The target is NADH-quinone oxidoreductase subunit C from the Terrabacteria group.

Target sequence: MTPGAWIPAERLTGICRFVAADPAFALDYLSFVTGVDYPEQKRIEVVYHLFSSQHRHELLLKVRVPRDDPRVESVTSIWRGADWHEREAYDLLGIVFAGHPNLRRIMMTDDWVGHPLRKDYIYEDPEWLKGLAEQRQREIQGLGLGERT

Starting minibinder sequence: SKAALLRAVKEQAAKLKPASQRAFAKDIRSLERMLKNGEGSEESFWSLLVLVMYEFSEQRKREAAQ

Backbone model:
């Protein structure tokens, strides 16, 4: 079980700089940034998985932000690898990373509406894609490939 | 290890001015209680430890600037 620490959002970058530099922690590698949506609590949790190449230990830092205004400071100034991870969390969950050098969608198209990992997200296929999977499934069944037992 | 980190916290605390030592004394007792008695969650222990070590580092900087 990876140890996790809850930290105040307003101290995120200060604590990140500290754990990256302090010899006891030496957390020099950010493995991922992700979000967890809790609509009933009206919160999003932002989770940072950190690793020390020196000590070979890991730590989760967790921050709670309001679901309707989910903002934290970017940690790209501390771990350059955060760039992609923060863009992914922004794209899929709508978390804004203040100070990120290029915070824009990376998984979804720029004109995509909404954030698909939110639990109340309603997905509708674009018009050109509607029904395509069902049509393909019928074509496969018509070939007799879908029934093996 | 948790015990080694707690020893480091106490060593850093002893280097602060007495008023600062008093301000963090309750936090150190809480960490000791969690470690020795197994009270509280792992998450509670790490949350307090990370915060306290960070705050000590910041307070040491402030005192050195005086």
């Amino acid at each position: 079980m990876t140890p996790g620490a809850w930290i105040p959002a307003e101290r995120l970058t200060g604590i990140c700089r500290f754990v990256a530099a302090d010899p006891a922690f030496a957390l020099d590698y950010l493995s991922f940034v992700t979000g967890v949506d809790y609509p009933e609590q009206k919160r999003i949790e932002v989770v940072y998985h950190l690793f020390s190449s020196q000590h070979r230990h890991e730590l989760l830092l967790k921050v709670r932000v309001p679901r309707d205004d989910p903002r934290v400071e970017s940690v790209t100034s501390i771990w350059r690898g955060a760039d992609w991870h923060e863009r992914e969390a922004y794209d899929l969950l709508g978390i804004v990373f203040a100070g990120h050098p290029n915070l824009r969608r990376i998984m979804m198209t720029d004109d995509w509406v909404g954030h698909p990992l939110r639990k109340d997200y309603i997905y509708e296929d674009p018009e050109w894609l509607k029904g395509l999977a069902e049509q393909r499934q019928r074509e496969i069944q018509g070939l007799g490939l879908g029934e093996r037992t | 290890s948790k015990a080694a980190l707690l020893r480091a916290v106490k060593e850093q605390a002893a280097k602060l001015k007495p008023a600062s030592q008093r301000a963090f004394a309750k936090d150190i007792r809480s960490l000791e209680r969690m470690l020795k008695n197994g009270e509280g969650s792992e998450e509670s222990f790490w949350s307090l430890l990370v915060l306290v070590m960070y705050e000590f580092s910041e307070q040491r900087k402030r005192e050195a600037a005086q």

All structures and binding effects described here come from computational prediction, not laboratory measurement.

The first round mutates the binder with Glu11Arg, Tyr54Phe and Phe56Met. Tyr54, on helix 3, lies against the target's Gly14, Ile15 and Phe18, while the other two make no lasting contact. The mutant is predicted to outperform the starting design and becomes the template for further mutations. Phe54 keeps those partners and adds the target's Arg11, and binder Leu5 now meets target Ala24. Dropping the hydroxyl may suit this largely nonpolar patch, though the credit cannot be divided among the mutations.

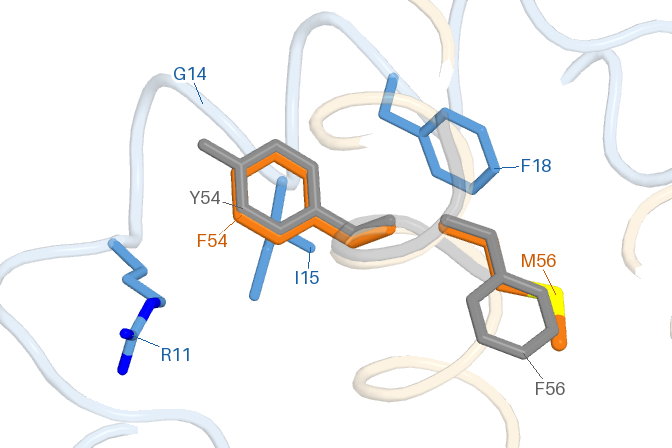
Tyr54Phe and Phe56Met beside target Arg11, Gly14, Ile15 and Phe18, with old side chains gray, new ones orange and target residues blue. Here and below, any dashes link polar atoms that lie close in one sampled model; some don't hold up in repeat predictions, and the text doesn't count them.

Round 2 combines Glu43Phe and Glu55Leu, both on helix 3. Glu43 hydrogen-bonds to the target's Trp6 and forms a salt bridge with its Lys62, while Glu55 pairs with its Arg11. Predicted recognition of the target is poorer, and the template stays. Phe43 rests against target Gly4, Trp6 and Lys62, and Leu55 only grazes the arginine. Nonpolar contact apparently does not repay the lost polar bonds.

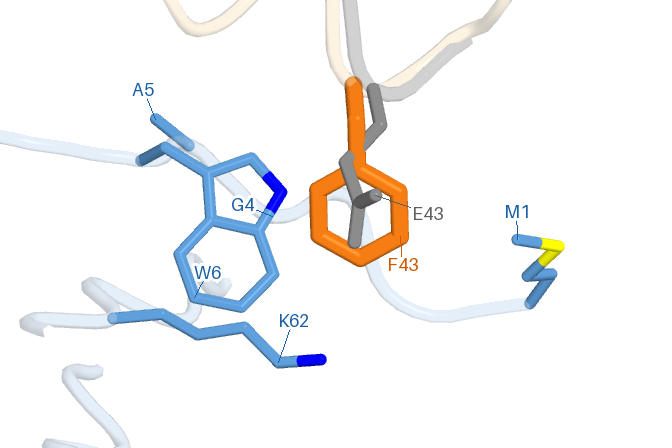
Glu43Phe with target Met1, Gly4, Ala5, Trp6 and Lys62.

Round 3 tries Leu5Met on helix 1, where the leucine touches the target's Ala24. The variant probably binds better, according to the model, and becomes the template. Met5 reaches both Ala24 and Phe25 of the target, and binder Leu49 also meets Phe25. A longer, unbranched side chain seems well suited to this hydrophobic loop.

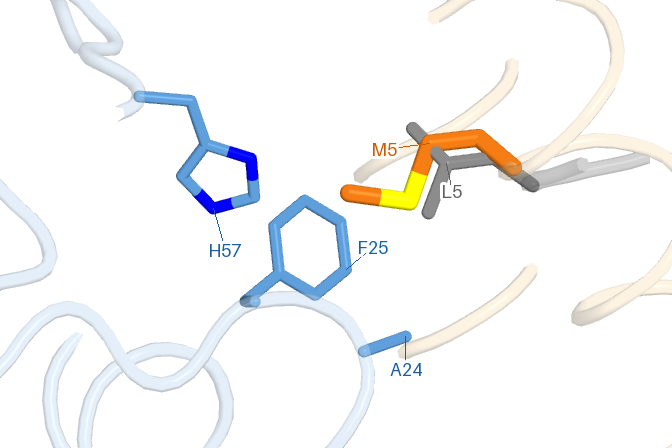
Leu5Met with target Ala24, Phe25 and His57.

Round 4 introduces Ser47Gln. The serine, on helix 3, sits against the target's Trp6 and hydrogen-bonds to its backbone. The mutation seems to hurt predicted binding severely and is discarded. Gln47 touches target Ala5 instead, both Ser47 and Glu43 hydrogen bonds to Trp6 are gone, and binder Met5 leaves its loop. Glutamine is probably too long for a spot where the helix runs close to the target's strand.

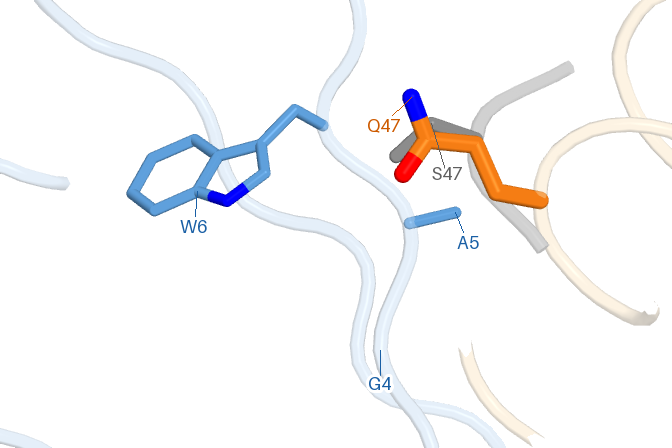
Ser47Gln with target Gly4, Ala5 and Trp6.

Round 5 makes Trp46Met, Met53Phe and Phe54Val along helix 3. On the target, Trp46 covers Pro3 and Ala5, Met53 touches Phe18 and Phe25, and Phe54 lies over Gly14, Ile15 and Phe18. This binder is predicted to stick far less well than the template, which is kept. The model cannot place it reliably, so its contacts are unknown. Removing two large rings while adding one elsewhere may spoil the hydrophobic fit.

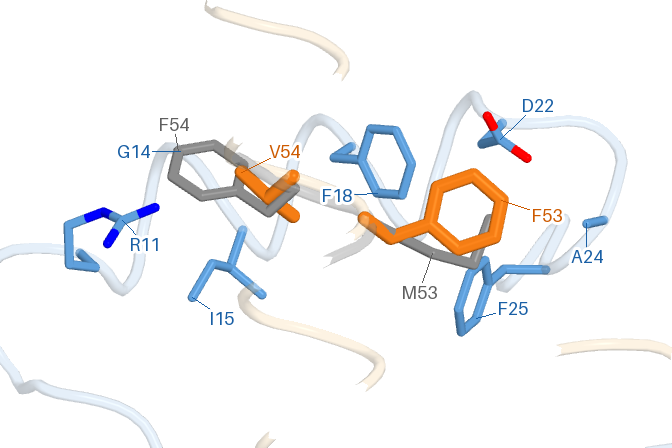
Met53Phe and Phe54Val with target Arg11, Gly14, Ile15, Phe18, Asp22, Ala24 and Phe25.

Round 6 brings Met5Phe, Glu43Ser and Phe54Met. These replace the binder's contacts with the target's Ala24 and Phe25 loop, its Trp6 and Lys62, and its helix around Ile15, respectively. Much weaker binding is expected, and the template stands. Phe5 holds the loop and adds target His57, but Ser43 only brushes its neighbors and Met54 no longer covers Gly14. Losing the polar bonds at 43 and the flat ring at 54 could each contribute.

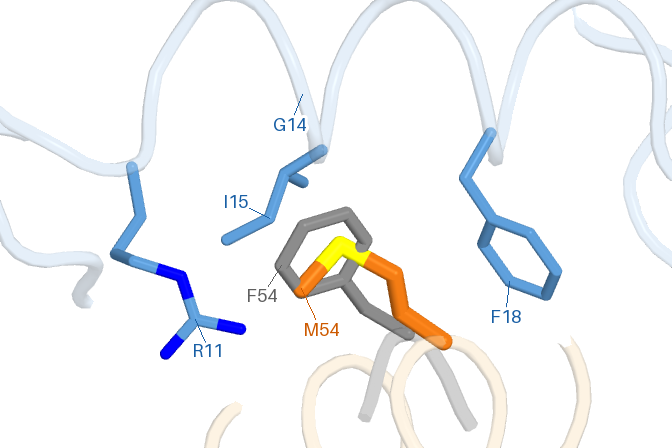
Phe54Met with target Arg11, Gly14, Ile15 and Phe18.

Round 7 tests Ala8Glu, Ser47Ile and Leu51Ala. Ala8 and Leu51 lightly touch the target's Ala24 and Arg11, respectively, and Ser47 bonds to its Trp6 backbone. The mutant is predicted to underperform the template by a wide margin and is dropped. No dependable binding arrangement emerges. Isoleucine is bulkier than serine and lacks its hydroxyl, which fits the result with glutamine, although the other mutations may share the blame.

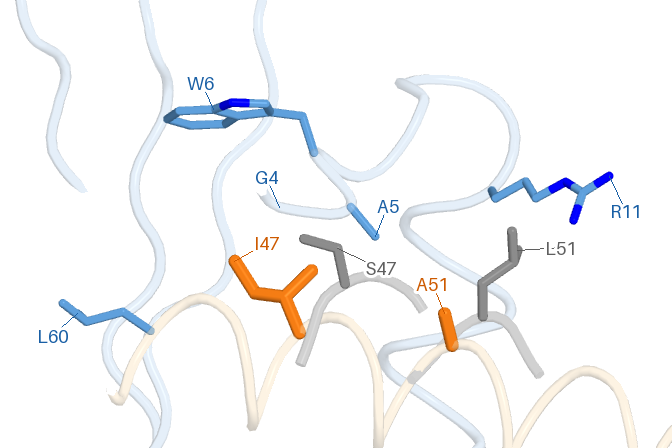
Ser47Ile and Leu51Ala with target Gly4, Ala5, Trp6, Arg11 and Leu60.

Round 8 makes Lys26Gly on helix 2, where the lysine has no regular partner on the target. Predicted recognition is essentially intact, and the template is retained. Gly26 makes no contact either. Glycine tends to destabilize helices, but no such cost is evident here.

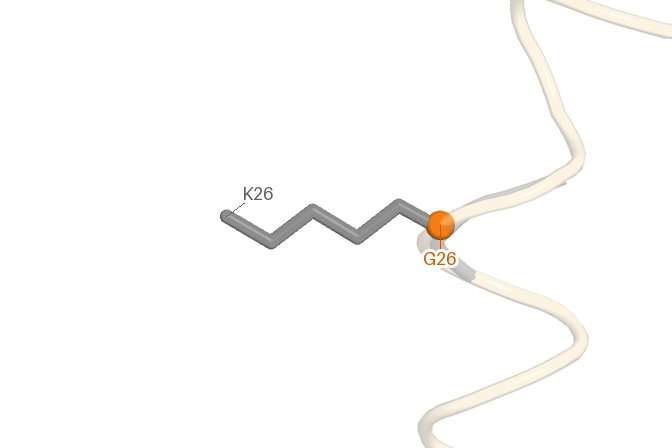
Lys26Gly, with no target residue near enough to draw.

Round 9 combines Glu42Ala, Leu49Glu and Leu51Ile on helix 3. Leu49 leans on the target's Phe25, while Glu42 and Leu51 skim its Gly4 and Arg11. The variant probably binds far worse, by the model's estimate, and is set aside. Ala42 meets target Pro3 and binder Trp46 gains contacts, but Glu49, Met5 and Val50 all lose hold of target Phe25. A charge beside this hydrophobic cluster is a plausible cause, though it is not tested alone.

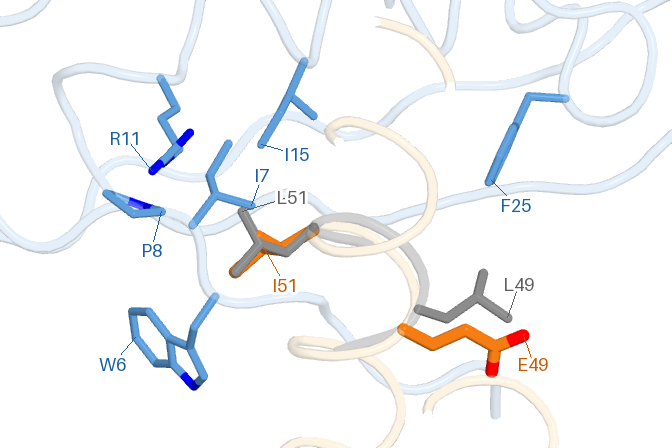
Leu51Ile and Leu49Glu with target Trp6, Ile7, Pro8, Arg11, Ile15 and Phe25.

Round 10 pairs Glu42Ile with Glu55Tyr. Glu42 is at the fringe of the target's Gly4, and Glu55 forms the salt bridge to its Arg11. The pair seems to hurt predicted binding badly, so the template is unchanged. Ile42 finds no partner, Tyr55 scarcely reaches the arginine, and binder Met5 and Leu49 part from the target's loop. The missing charge pair may matter, but it does not readily explain those distant losses.

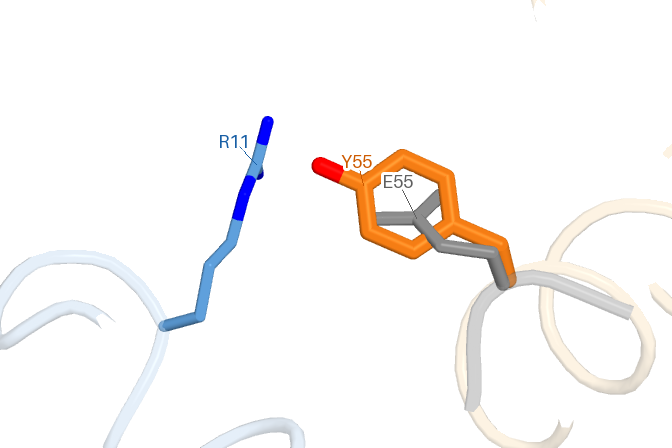
Glu55Tyr with target Arg11.

Round 11 introduces Met5Glu and Glu43Pro. Met5 lies against the target's Ala24 and Phe25, and Glu43 bonds to its Trp6 and Lys62. This binder is modelled as sticking far worse than the template and is not kept. Glu5 makes no lasting contact, and Pro43 only glancing ones. A carboxylate is a poor match for the nonpolar loop, and proline cannot reproduce glutamate's polar bonds, so both sites probably suffer.

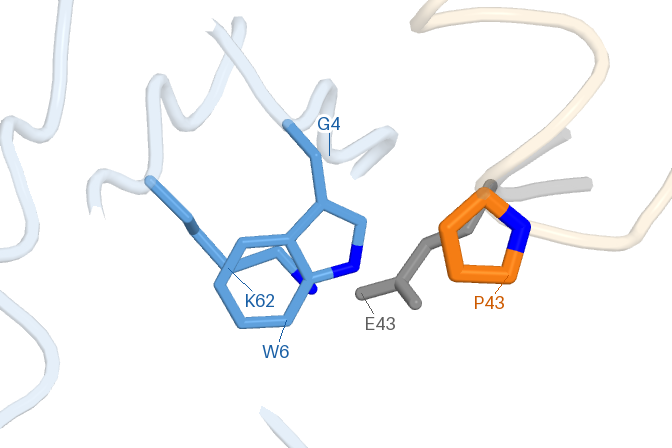
Glu43Pro with target Gly4, Trp6 and Lys62.

Round 12 tries Glu43Asp with Val50Tyr. Glu43 engages the target's Trp6 and Lys62, while Val50, in the middle of helix 3, touches its Ala5 and Phe25. The variant is expected to bind much more weakly than the template, which remains. Its position on the target is too uncertain to interpret. Aspartate keeps the charge with less reach, and tyrosine needs far more room than valine, so either could be responsible.

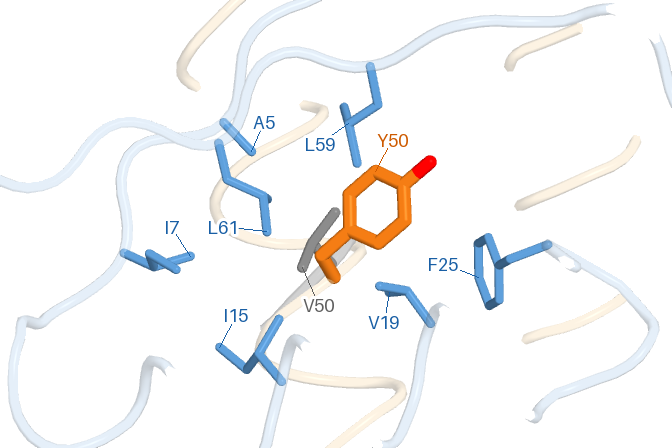
Val50Tyr with target Ala5, Ile7, Ile15, Val19, Phe25, Leu59 and Leu61.

Round 13 makes Glu43Thr, Val50Ile and Phe54His. The old residues contact, in turn, the target's Trp6 and Lys62, its Ala5 and Phe25, and its Gly14, Ile15 and Phe18. The mutant is predicted to underperform the template and is passed over. Thr43 touches Trp6 without the polar bonds, and Ile50 trades Ala5 for target Leu59. His54 keeps the ring's contacts and adds a hydrogen bond to target Arg11, which evidently does not offset the combined cost.

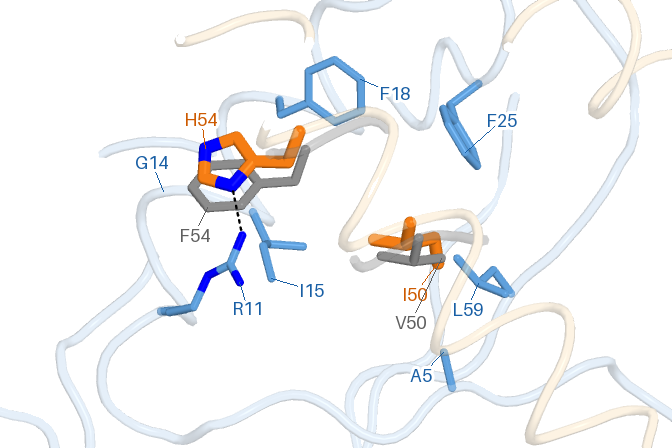
Val50Ile and Phe54His with target Ala5, Arg11, Gly14, Ile15, Phe18, Phe25 and Leu59.

Round 14 combines Glu55Phe and Ser57Leu. Glu55 pairs with the target's Arg11, and Ser57 touches its Phe18. Predicted recognition is much poorer, and the template holds. Both new side chains rest on the same partners, but the salt bridge is gone. As with leucine and tyrosine at 55, that loss is a likely contributor, and extra bulk at 57 may add to it.

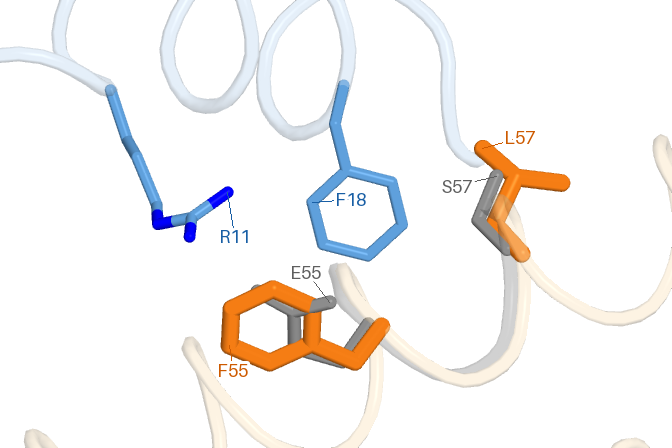
Ser57Leu and Glu55Phe with target Arg11 and Phe18.

Round 15 brings Val9Ala and Gln12Ser to helix 1, where neither old residue has a steady hold on the target. The variant probably binds better, according to the prediction, and becomes the template. Neither new residue engages the target, and binder Leu49 loses its contact with target Phe25. The contacts do not explain the gain, though smaller side chains might let the binder's helices settle differently.

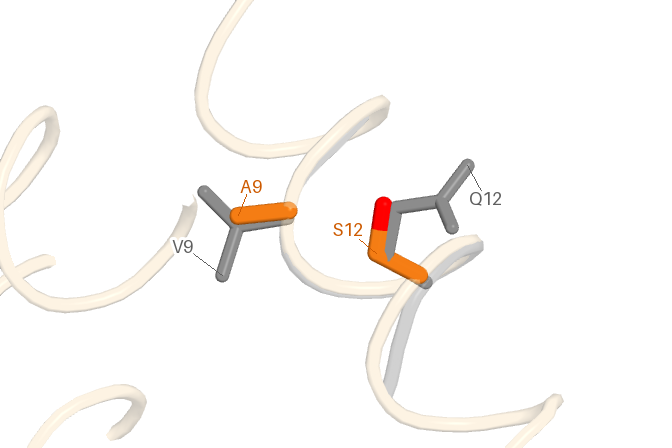
Val9Ala and Gln12Ser, with no target residue near enough to draw.

Round 16 tests Ala4Val on helix 1 and Ser41Thr in a loop, both at positions without lasting target contact. The pair seems not to matter for predicted binding and is not carried forward. Neither new side chain gains a partner. Binder Phe54 loses touch with target Arg11, which suggests that this contact is a minor one.

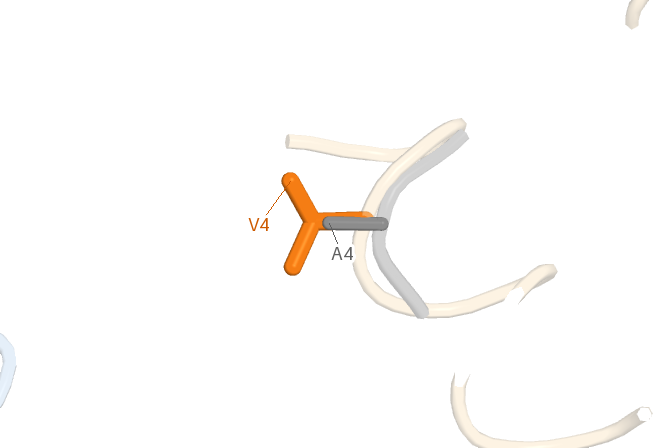
Ala4Val, with no target residue near enough to draw.

Round 17 makes Val50Tyr alone, replacing the valine that sits against the target's Ala5 and Phe25. The binder is predicted to stick far worse than the template, which is kept. Tyr50 touches target Ala5, Trp6, Ile7 and Leu61 and hydrogen-bonds to the Leu60 backbone. However, the binder shifts, its Glu43 loses both polar bonds, and its Met5 leaves target Ala24. The ring appears too large for the site, which could also account for round 12.

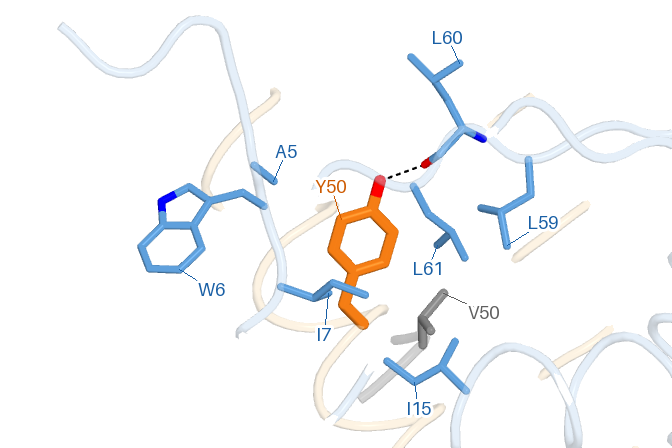
Val50Tyr with target Ala5, Trp6, Ile7, Ile15, Leu59, Leu60 and Leu61.

Round 18 applies Lys26Gly to the current template, in which the lysine still has no target partner. Binding is expected to be on par with the template, and the mutation is not adopted. Gly26 again stays clear of the target, consistent with a position outside the interface.

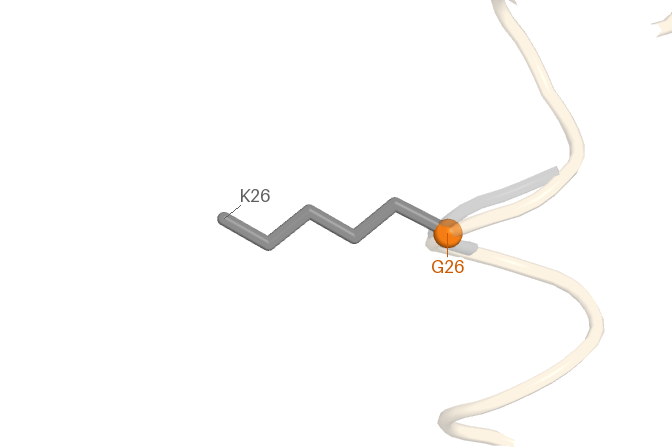
Lys26Gly, with no target residue in drawing range.

The best design overall is the template from round 15, carrying Leu5Met, Val9Ala, Glu11Arg, Gln12Ser, Tyr54Phe and Phe56Met. It is predicted to bind far better than the starting design, with a confidently modelled interface.

Final sequence: SKAAMLRAAKRSAAKLKPASQRAFAKDIRSLERMLKNGEGSEESFWSLLVLVMFEMSEQRKREAAQ

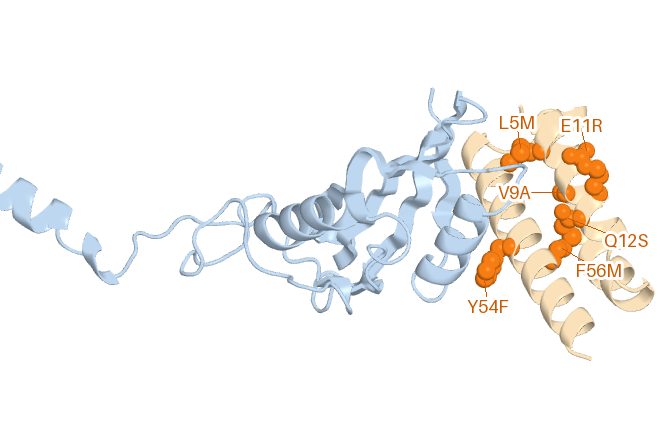
The final complex, with the target pale blue, the binder pale orange and side chains that differ from the start as orange spheres.

For this target, the predictions favor a hydrophobic face on the binder's helix 3, flanked by polar bonds. Trp46 covers the target's Pro3 and Ala5, a compact Val50 fits against its Ala5 and Phe25, and Met53 spans its Phe18 and Phe25. A nonpolar ring at 54 lies along the target's Gly14, Ile15 and Phe18, with a small Ser57 also beside Phe18. From helix 1, a flexible Met5 reaches the target's Ala24 and Phe25.

At one end of this face, the predictions favor Ser47, small enough to bond to the target's Trp6 backbone, and Glu43, long enough to engage both its Trp6 and Lys62. At the other, they favor Glu55 opposite its Arg11. They weigh against bulk at 47, a large ring at 50, acidic residues at 5 or 49, and replacing either bridging glutamate. Only the preferences at 47 and 50 and for methionine over leucine at 5 rest on single mutations, so the others are less certain. New contacts are no sure gain when they displace the ones that seat the binder.